Side-chain changes in a nanobody against an NfeD-like protein

The target is the NfeD-like C-terminal domain-containing protein from unclassified Methylophaga.

Target sequence: MKSLVNSIQYLVVLVLIYPIYYVWQTDKVTDFCELIDAGMTKQRMIQLGEQASIKMIGPDDISLEGGKWVATVEPGAFISSDICVIKGAGNKVATARLFETEAP

Starting nanobody, numbered sequentially along its chain: QVQLQESGGGLVQAGGSLRLSCAASERVFNTYESGWYRQAPGKEREFVATIDSDGITKYADSVKGRFTISRDNAKNTVYLQMNSLKPEDTAVYYCAAKILVDKPVHEYWGQGTQVTVSS

Predicted starting complex, target first:
């Protein structure tokens, strides 16, 4: 009886805590995206991402003649989260925008 | 697997026109920059034209005003309209694109199409 009750209580706590974790992960990405300004260096952007404990994908080169790049920051939570798409050229950020991700 | 396929090359008289097409073999999720390059016998491959994801175009000085690059996103096809062709435009024309199919962004190239401009 006590073991089953403890297991149910543990499961209830996990179910209540996960939505809080989800919002926290989403807020980290949203807050990070608002910190990124045009003209910021690529290195500073990467440094800020590391300080915020977010996972950045890229920067990936998107130009055939070089220079332009894109980086993407996603929350750690699963599904339907805003992502931050950061575009730049050379060593400088040009834009940072939040986009809602939809499954294909 | 995404593959790029050029078409529209051939033999044309000087002053004539050709329209090259470059189509992706499968659906493409994000295409960033697409472009055309050419290589004449005994010469290095050279830039001809690019069009980026915002529709901004660039051209080599040697083709500016004669060639027009465009893109049809619905068909995943890039075009090169070549007008006022000259014998020095004779080359194999290659299309290239930066494409996101699955992360990361990769660069893809076509096999090339021959364009021959006779006097």
């Amino acid at each position: 009886m006590k073991s089953l009750v403890n297991s149910i209580q543990y499961l209830v706590v996990l179910v209540l805590i996960y939505p809080i974790y989800y919002v926290w992960q989403t807020d980290k990405v949203t807050d990070f995206c608002e910190l990124i300004d045009a003209g910021m260096t690529k290195q500073r952007m990467i440094q800020l991402g590391e300080q915020a404990s977010i996972k950045m994908i890229g920067p990936d080169d998107i130009s055939l003649e070089g220079g332009k790049w894109v980086a993407t920051v996603e929350p750690g939570a699963f599904i339907s989260s805003d992502i931050c798409v950061i575009k730049g050229a050379g060593n400088k950020v040009a834009t940072a925008r939040l986009f809602e991700t939809e499954a294909p | 697997q995404v593959q790029l396929q050029e078409s529209g090359g051939g033999l044309v008289q000087a002053g004539g026109s050709l329209r090259l097409s470059c189509a992706a073999s499968e659906r493409v999720f994000n295409t960033y920059e697409s472009g055309w390059y050419r290589q004449a016998p005994g010469k290095e491959r050279e830039f001809v034209a690019t069009i980026d994801s915002d529709g901004i175009t660039k051209y080599a000085d040697s083709v500016k005003g004669r060639f027009t690059i465009s893109r049809d996103n619905a068909k995943n096809t890039v075009y090169l309209q070549m007008n006022s062709l000259k014998p020095e435009d004779t080359a194999v024309y290659y299309c290239a694109a930066k494409i996101l199919v699955d992360k990361p962004v990769h660069e893809y190239w076509g096999q090339g199409t021959q364009v021959t401009v006779s006097s």

All structures and binding outcomes described here come from computation, not from experiment.

1. Y32->V, in CDR1, decreases predicted affinity relative to the starting design, which serves as the reference. The binder's Y32 rests against target I62, whereas the valine variant cannot be placed reliably on the target. Valine is hydrophobic too, but probably too short to cover the surface that the ring reaches.

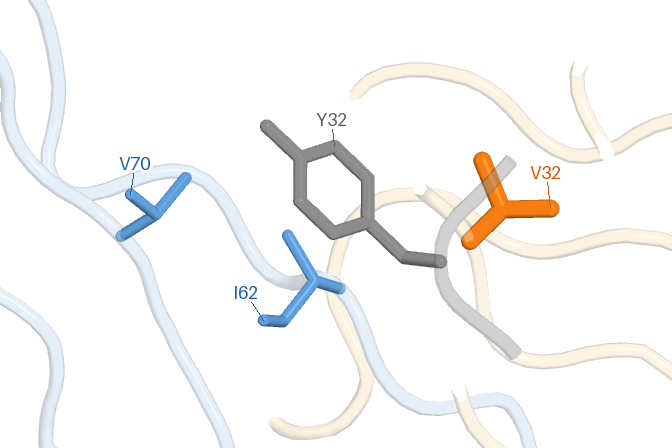
Y32->V overlaid on the reference pose, with the old side chain in gray, the new one in orange and target residues I62 and V70 in blue. Throughout, dashed lines are the polar contacts of just the one model drawn; the description keeps to bonds found in a majority of the models.

2. S34->T/A96->R, in CDR1 and CDR3, weakens the modelled interaction. In the reference, the binder's A96 lies against target L64 and S34 grazes it; the variant has no dependable binding geometry. A long, charged arginine may fit poorly beside this leucine, though the two changes are not tested separately.

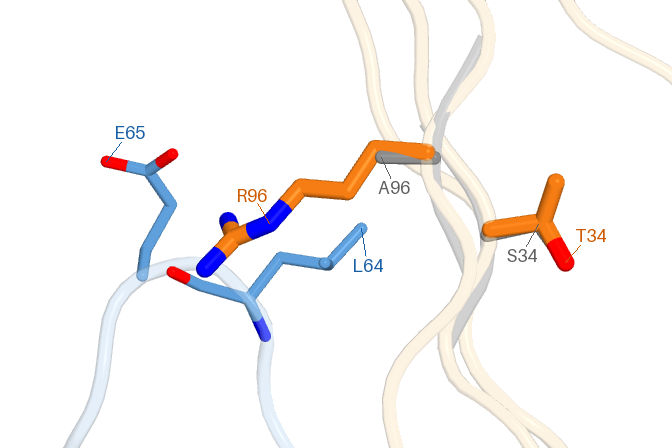
S34->T/A96->R overlaid on the reference pose, beside target L64 and E65.

3. S53->E, in CDR2, increases predicted affinity. The serine only brushes target K87, while the longer, negatively charged glutamate forms a salt bridge with it. Turning a marginal contact into a charge pair is the likely benefit, and this variant becomes the reference.

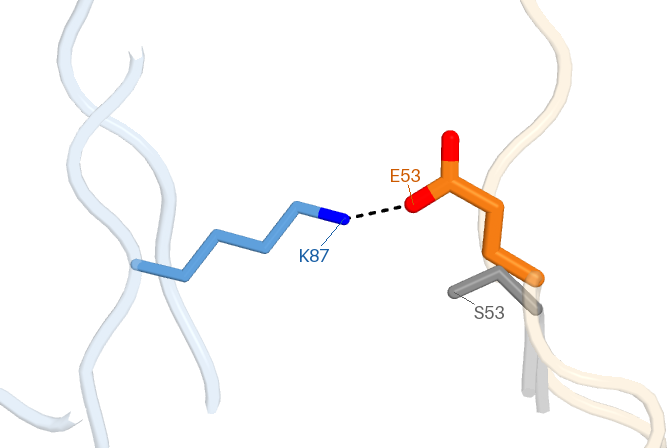
S53->E beside target K87.

4. A96->M/K103->R, both in CDR3, is predicted to be severely damaging. Beforehand, A96 meets target L64, and K103 lies along target I57 and pairs with E74, although the like-charged target K55 is close. No reliable complex emerges for the variant. Arginine preserves the charge, so crowding by methionine is the more plausible cause, but it is not isolated.

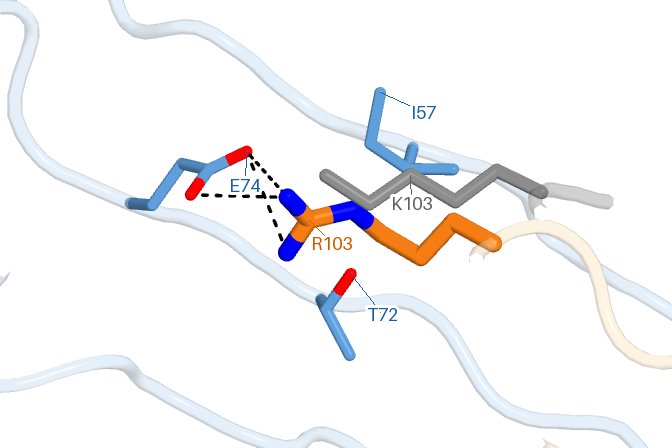
K103->R with target I57, T72 and E74.

5. K103->H/P104->R, in CDR3, has a positive predicted effect. Histidine gives up the salt bridge to target E74 and only skims I57 and D60, and the binder's E33 loses a hydrogen bond to the backbone of target E65. However, R104 lies against target D60 and forms a salt bridge where proline hardly made contact. This pairing appears to outweigh the losses, and both changes enter the reference.

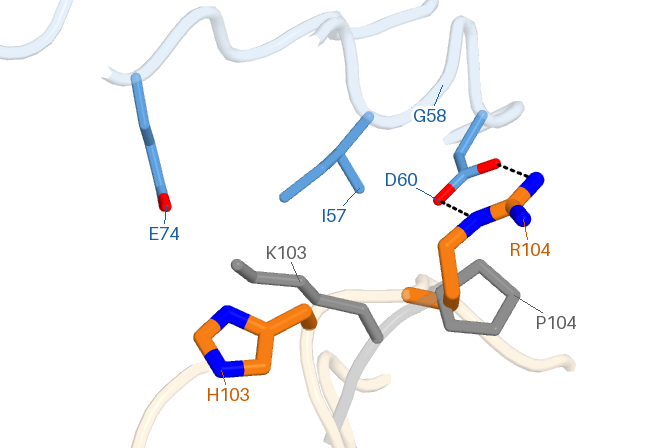
K103->H/P104->R with target I57, G58, D60 and E74.

6. With R104->E/V105->I in CDR3, the nanobody is predicted to bind more weakly. Glutamate makes no lasting contact and presumably is repelled by target D60, the arginine's former partner. I105 still touches D60 but lacks valine's backbone hydrogen bond to it and its contact with target I62. Gains elsewhere, including a salt bridge from binder K98 to target D61, do not compensate.

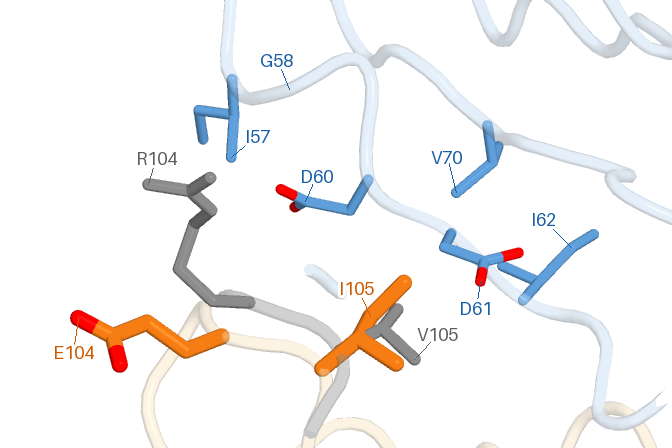
R104->E/V105->I near target D60, D61, I62 and V70.

7. E33->I, in CDR1, sharply decreases predicted affinity. E33 lies against target S63 and L64, and its backbone hydrogen-bonds to that of target I62. The variant's placement is uncertain, so the explanation is tentative: a nonpolar side chain that branches close to the backbone may disturb this close approach to the target loop.

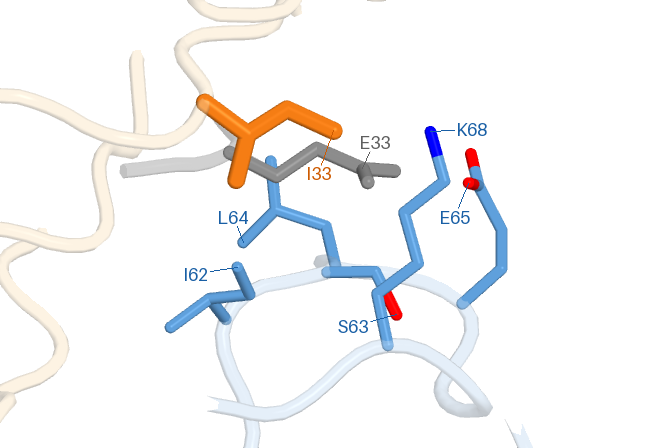
E33->I beside target I62, S63, L64, E65 and K68.

8. E33->D/K98->Q, in CDR1 and CDR3, makes the modelled interaction much weaker. D33 keeps contact with target L64 and gains a salt bridge to K68, but loses S63 and the backbone bond to I62. Q98 retains target I62 and L64 while also losing S63. A looser fit along the loop may outweigh the new charge pair, with either change potentially responsible.

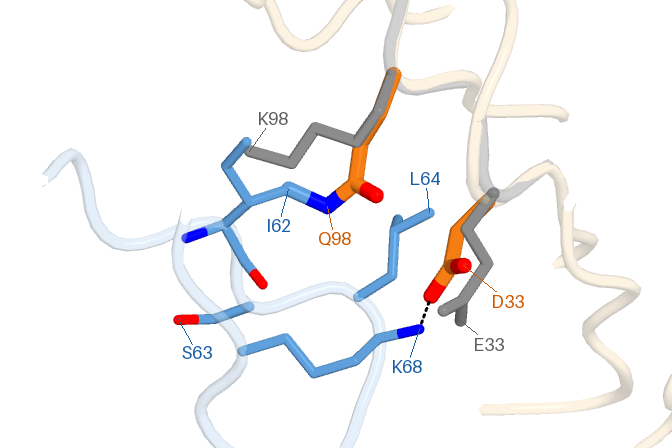
E33->D/K98->Q near target I62, S63, L64 and K68, with the reference binder overlaid on the variant's pose.

9. For H103->R/R104->P, the predicted effect is negative. R103 engages target I57 and forms a salt bridge to E74, which histidine does not, but proline forfeits the bridge to target D60. Together with step 5, this suggests that pairing with D60 is worth more than pairing with E74.

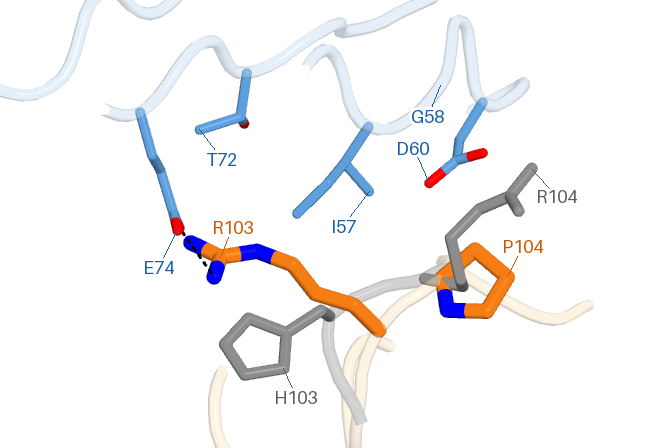
H103->R/R104->P with target I57, D60 and E74.

10. R104->K decreases predicted affinity. Lysine keeps the positive charge, yet scarcely reaches target D60 and forms no salt bridge. New contacts elsewhere, including a hydrogen bond from binder H103 to target E74, do not make up the difference. Arginine's broad guanidinium group, with its longer reach, seems to suit this carboxylate in a way that charge alone does not.

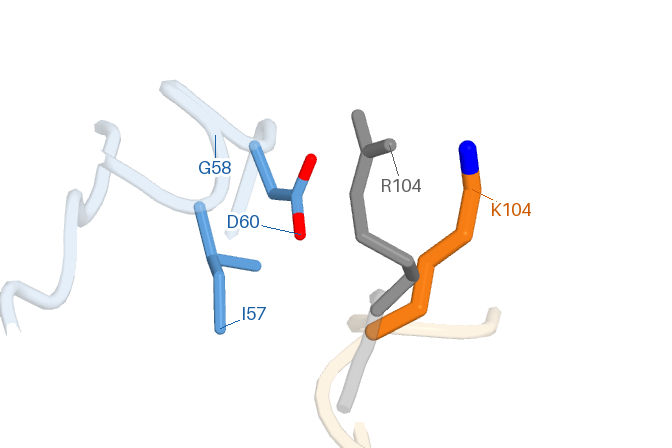
R104->K beside target I57, G58 and D60.

11. V105->H is predicted to be highly damaging. Histidine preserves valine's contacts with target D60 and I62, adds a hydrogen bond to D60 and reaches V70, while the binder's E33 loses its backbone bond to target I62. These contacts do not readily explain so large a decline. Fitting a bigger, more polar group beside hydrophobic residues may carry a cost.

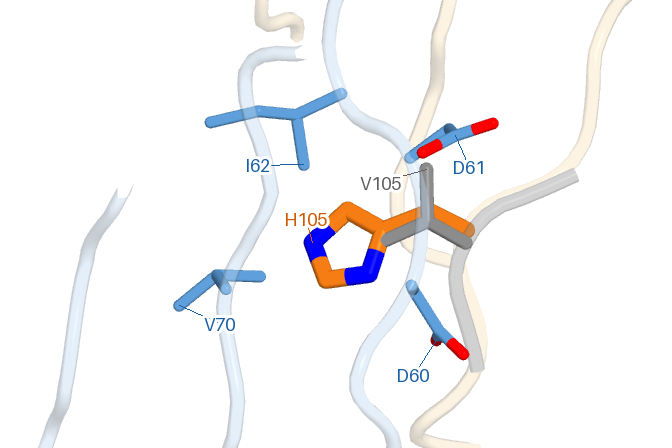
V105->H among target D60, D61, I62 and V70.

12. The E33->F/E53->I variant is predicted to bind far more weakly. In the reference, E33 follows the target loop from I62 to L64, and E53 forms salt bridges with target K68 and K87. No trustworthy arrangement is found once both are hydrophobic. Isoleucine cannot pair with the lysines, and step 7 suggests that replacing E33 could be costly by itself.

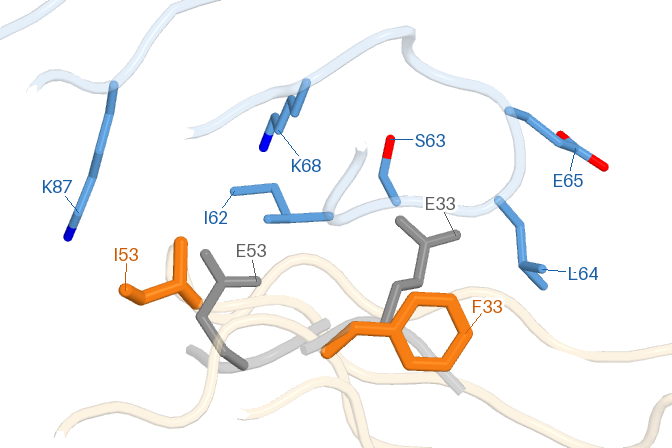
E33->F/E53->I with target I62, S63, L64, K68 and K87.

13. F29->S/E53->D, in CDR1 and CDR2, is predicted to be tolerated, with essentially no net effect. Neither residue at binder position 29 makes a persistent contact. D53 keeps the bridge to target K87 but loses K68, which pairs instead with binder E33 as that residue loosens its hold on target I62 and L64. These exchanges may roughly cancel, and the reference stays as it is.

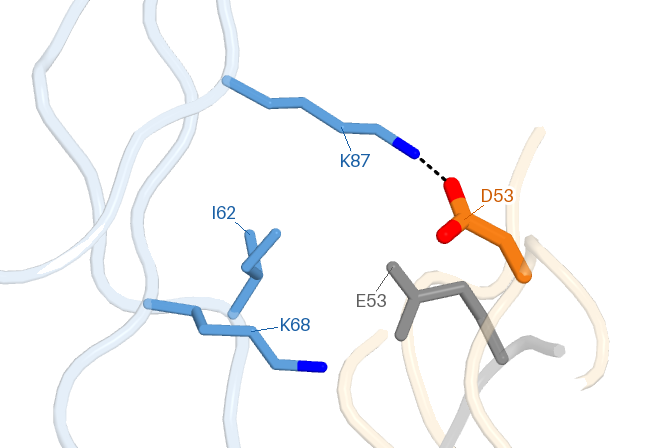
E53->D with target I62, K68 and K87.

14. Y32->R/R104->W has a strongly negative predicted effect. The changes remove both the ring that rests on target I62 and the charge that pairs with target D60, and the variant cannot be positioned with confidence. Single changes at these positions are unfavorable in steps 1 and 10, so both probably contribute.

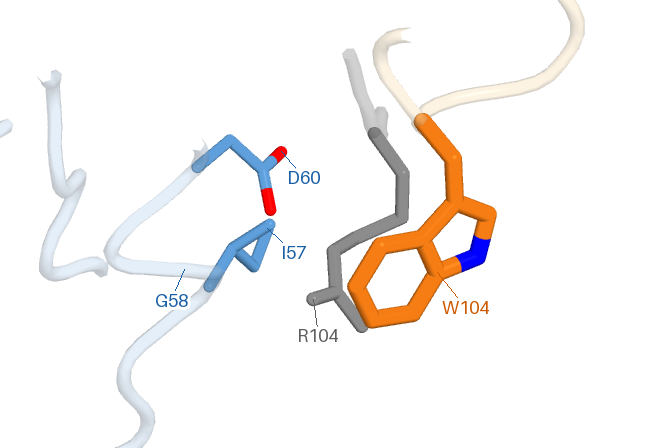
R104->W beside target I57, G58 and D60.

15. With G35->A/A96->Y, in CDR1 and CDR3, the modelled interaction gets weaker. Both positions keep their contact with target L64, a faint one in the case of 35. However, the binder's framework residue Y37 loses its hydrogen bond and packing with target E65, and binder K98 leaves L64. The added bulk seems to shift the nanobody, and new contacts, such as binder F29 with target I83 and F99, do not offset this.

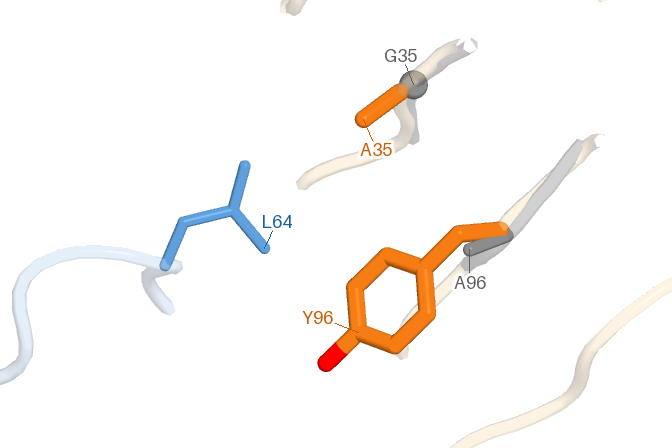
G35->A/A96->Y around target L64, with the reference binder overlaid on the variant's pose.

16. N30->H/H103->K, in CDR1 and CDR3, is predicted to be advantageous. Position 30 has no stable contact before or after. Lysine restores the packing against target I57 and the salt bridge to E74, now alongside the bridge from binder R104 to target D60. Binder Y32 also reaches target V70, while E33 loses its backbone bond to target I62. The contacts point to lysine, although its effect is not isolated, and both changes pass into the reference.

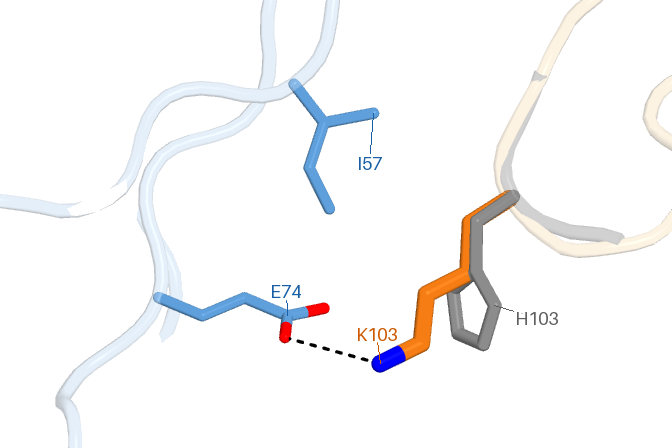
H103->K with target I57 and E74.

17. After E53->D/R104->S, predicted affinity decreases. Aspartate maintains the salt bridge to target K87, but the short, neutral serine makes only glancing contact with target D60. Since D53 is tolerated in step 13, losing the arginine's salt bridge is the likelier cause.

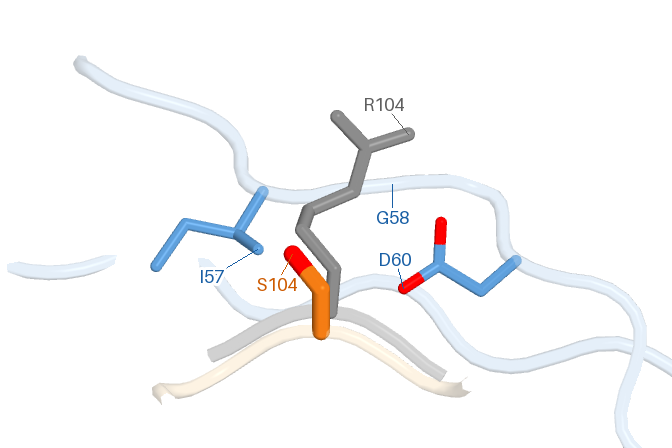
R104->S beside target I57, G58 and D60.

18. V105->Y greatly weakens the modelled interaction. Tyrosine retains the backbone hydrogen bond to target D60 and the contact with I62, but trades packing against D60 for V70. The binder's Y32 in turn moves from target V70 to K68. As with histidine, a ring may be too bulky here, although the contacts only partly account for the size of the effect.

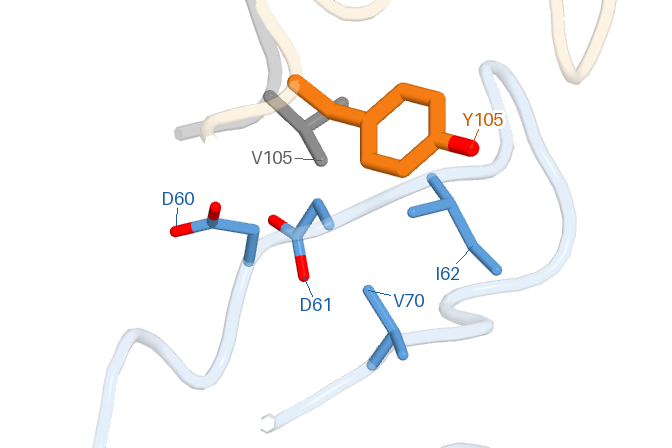
V105->Y among target D60, D61, I62 and V70.

19. Y32->N is predicted to be damaging. Tyrosine covers target I62 and V70, whereas the small, polar asparagine just grazes I62. Binder K98 gains polar bonds to target D61 and S63, and binder E33 pairs with target K68, but binder R104 and E107 lose packing against target D60 and L64, respectively. The added polar contacts apparently cannot replace the hydrophobic cover of the ring.

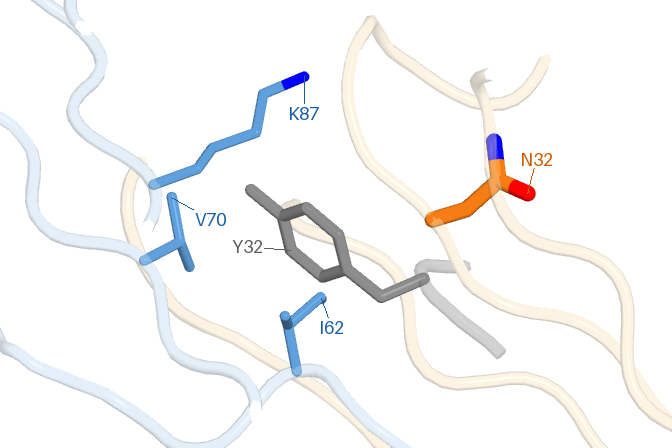
Y32->N with target I62, V70 and K87.

The best design overall is the reference set in step 16, which differs from the start by N30->H/S53->E/P104->R. It is predicted to bind much more tightly than the starting nanobody, and its interface is modelled with moderate confidence.

Final design: QVQLQESGGGLVQAGGSLRLSCAASERVFHTYESGWYRQAPGKEREFVATIDEDGITKYADSVKGRFTISRDNAKNTVYLQMNSLKPEDTAVYYCAAKILVDKRVHEYWGQGTQVTVSS

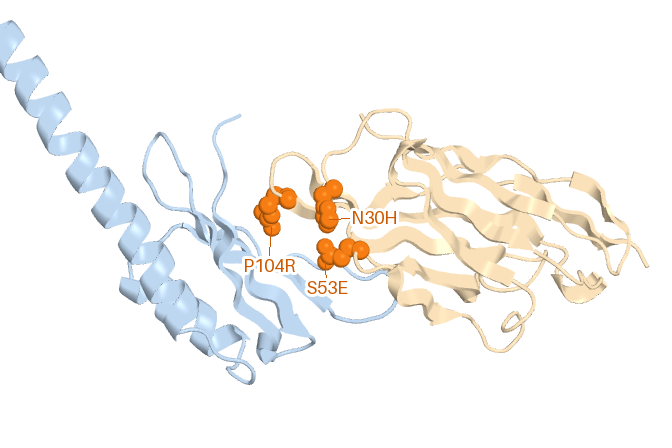
The whole final complex, with the target in pale blue, the binder in pale orange and the side chains that differ from the start as orange spheres.

The predictions favor a binder that fits closely around the target loop from D60 to E65. Target I62 is best served by an aromatic Y32, which also covers target V70, and a compact V105, whose backbone bonds to target D60. The binder's E33 and K98 lie along target S63 and L64, and its Y37, T50, A96 and E107 complete the surroundings of that leucine. Framework residues Y37 and F47 hold target E65, although neither is varied here, and nor are T50 and E107.

Around this core, the predictions favor complementary charges. Acidic side chains at binder positions 52 and 53 face target K68 and K87, and either glutamate or aspartate appears to serve at 53. In CDR3, K103 lies along target I57 and pairs with E74, while position 104 does best with arginine against target D60, where even lysine falls short.

The changes to avoid, on these predictions, are removing the ring at binder position 32, replacing E33 or R104, and placing a ring at 105. Every variant that enlarges A96 also fares worse, though always in company with a second change. Additional contacts do not by themselves raise predicted affinity: the favored designs add charge pairs while largely preserving the fit around target I62 and L64.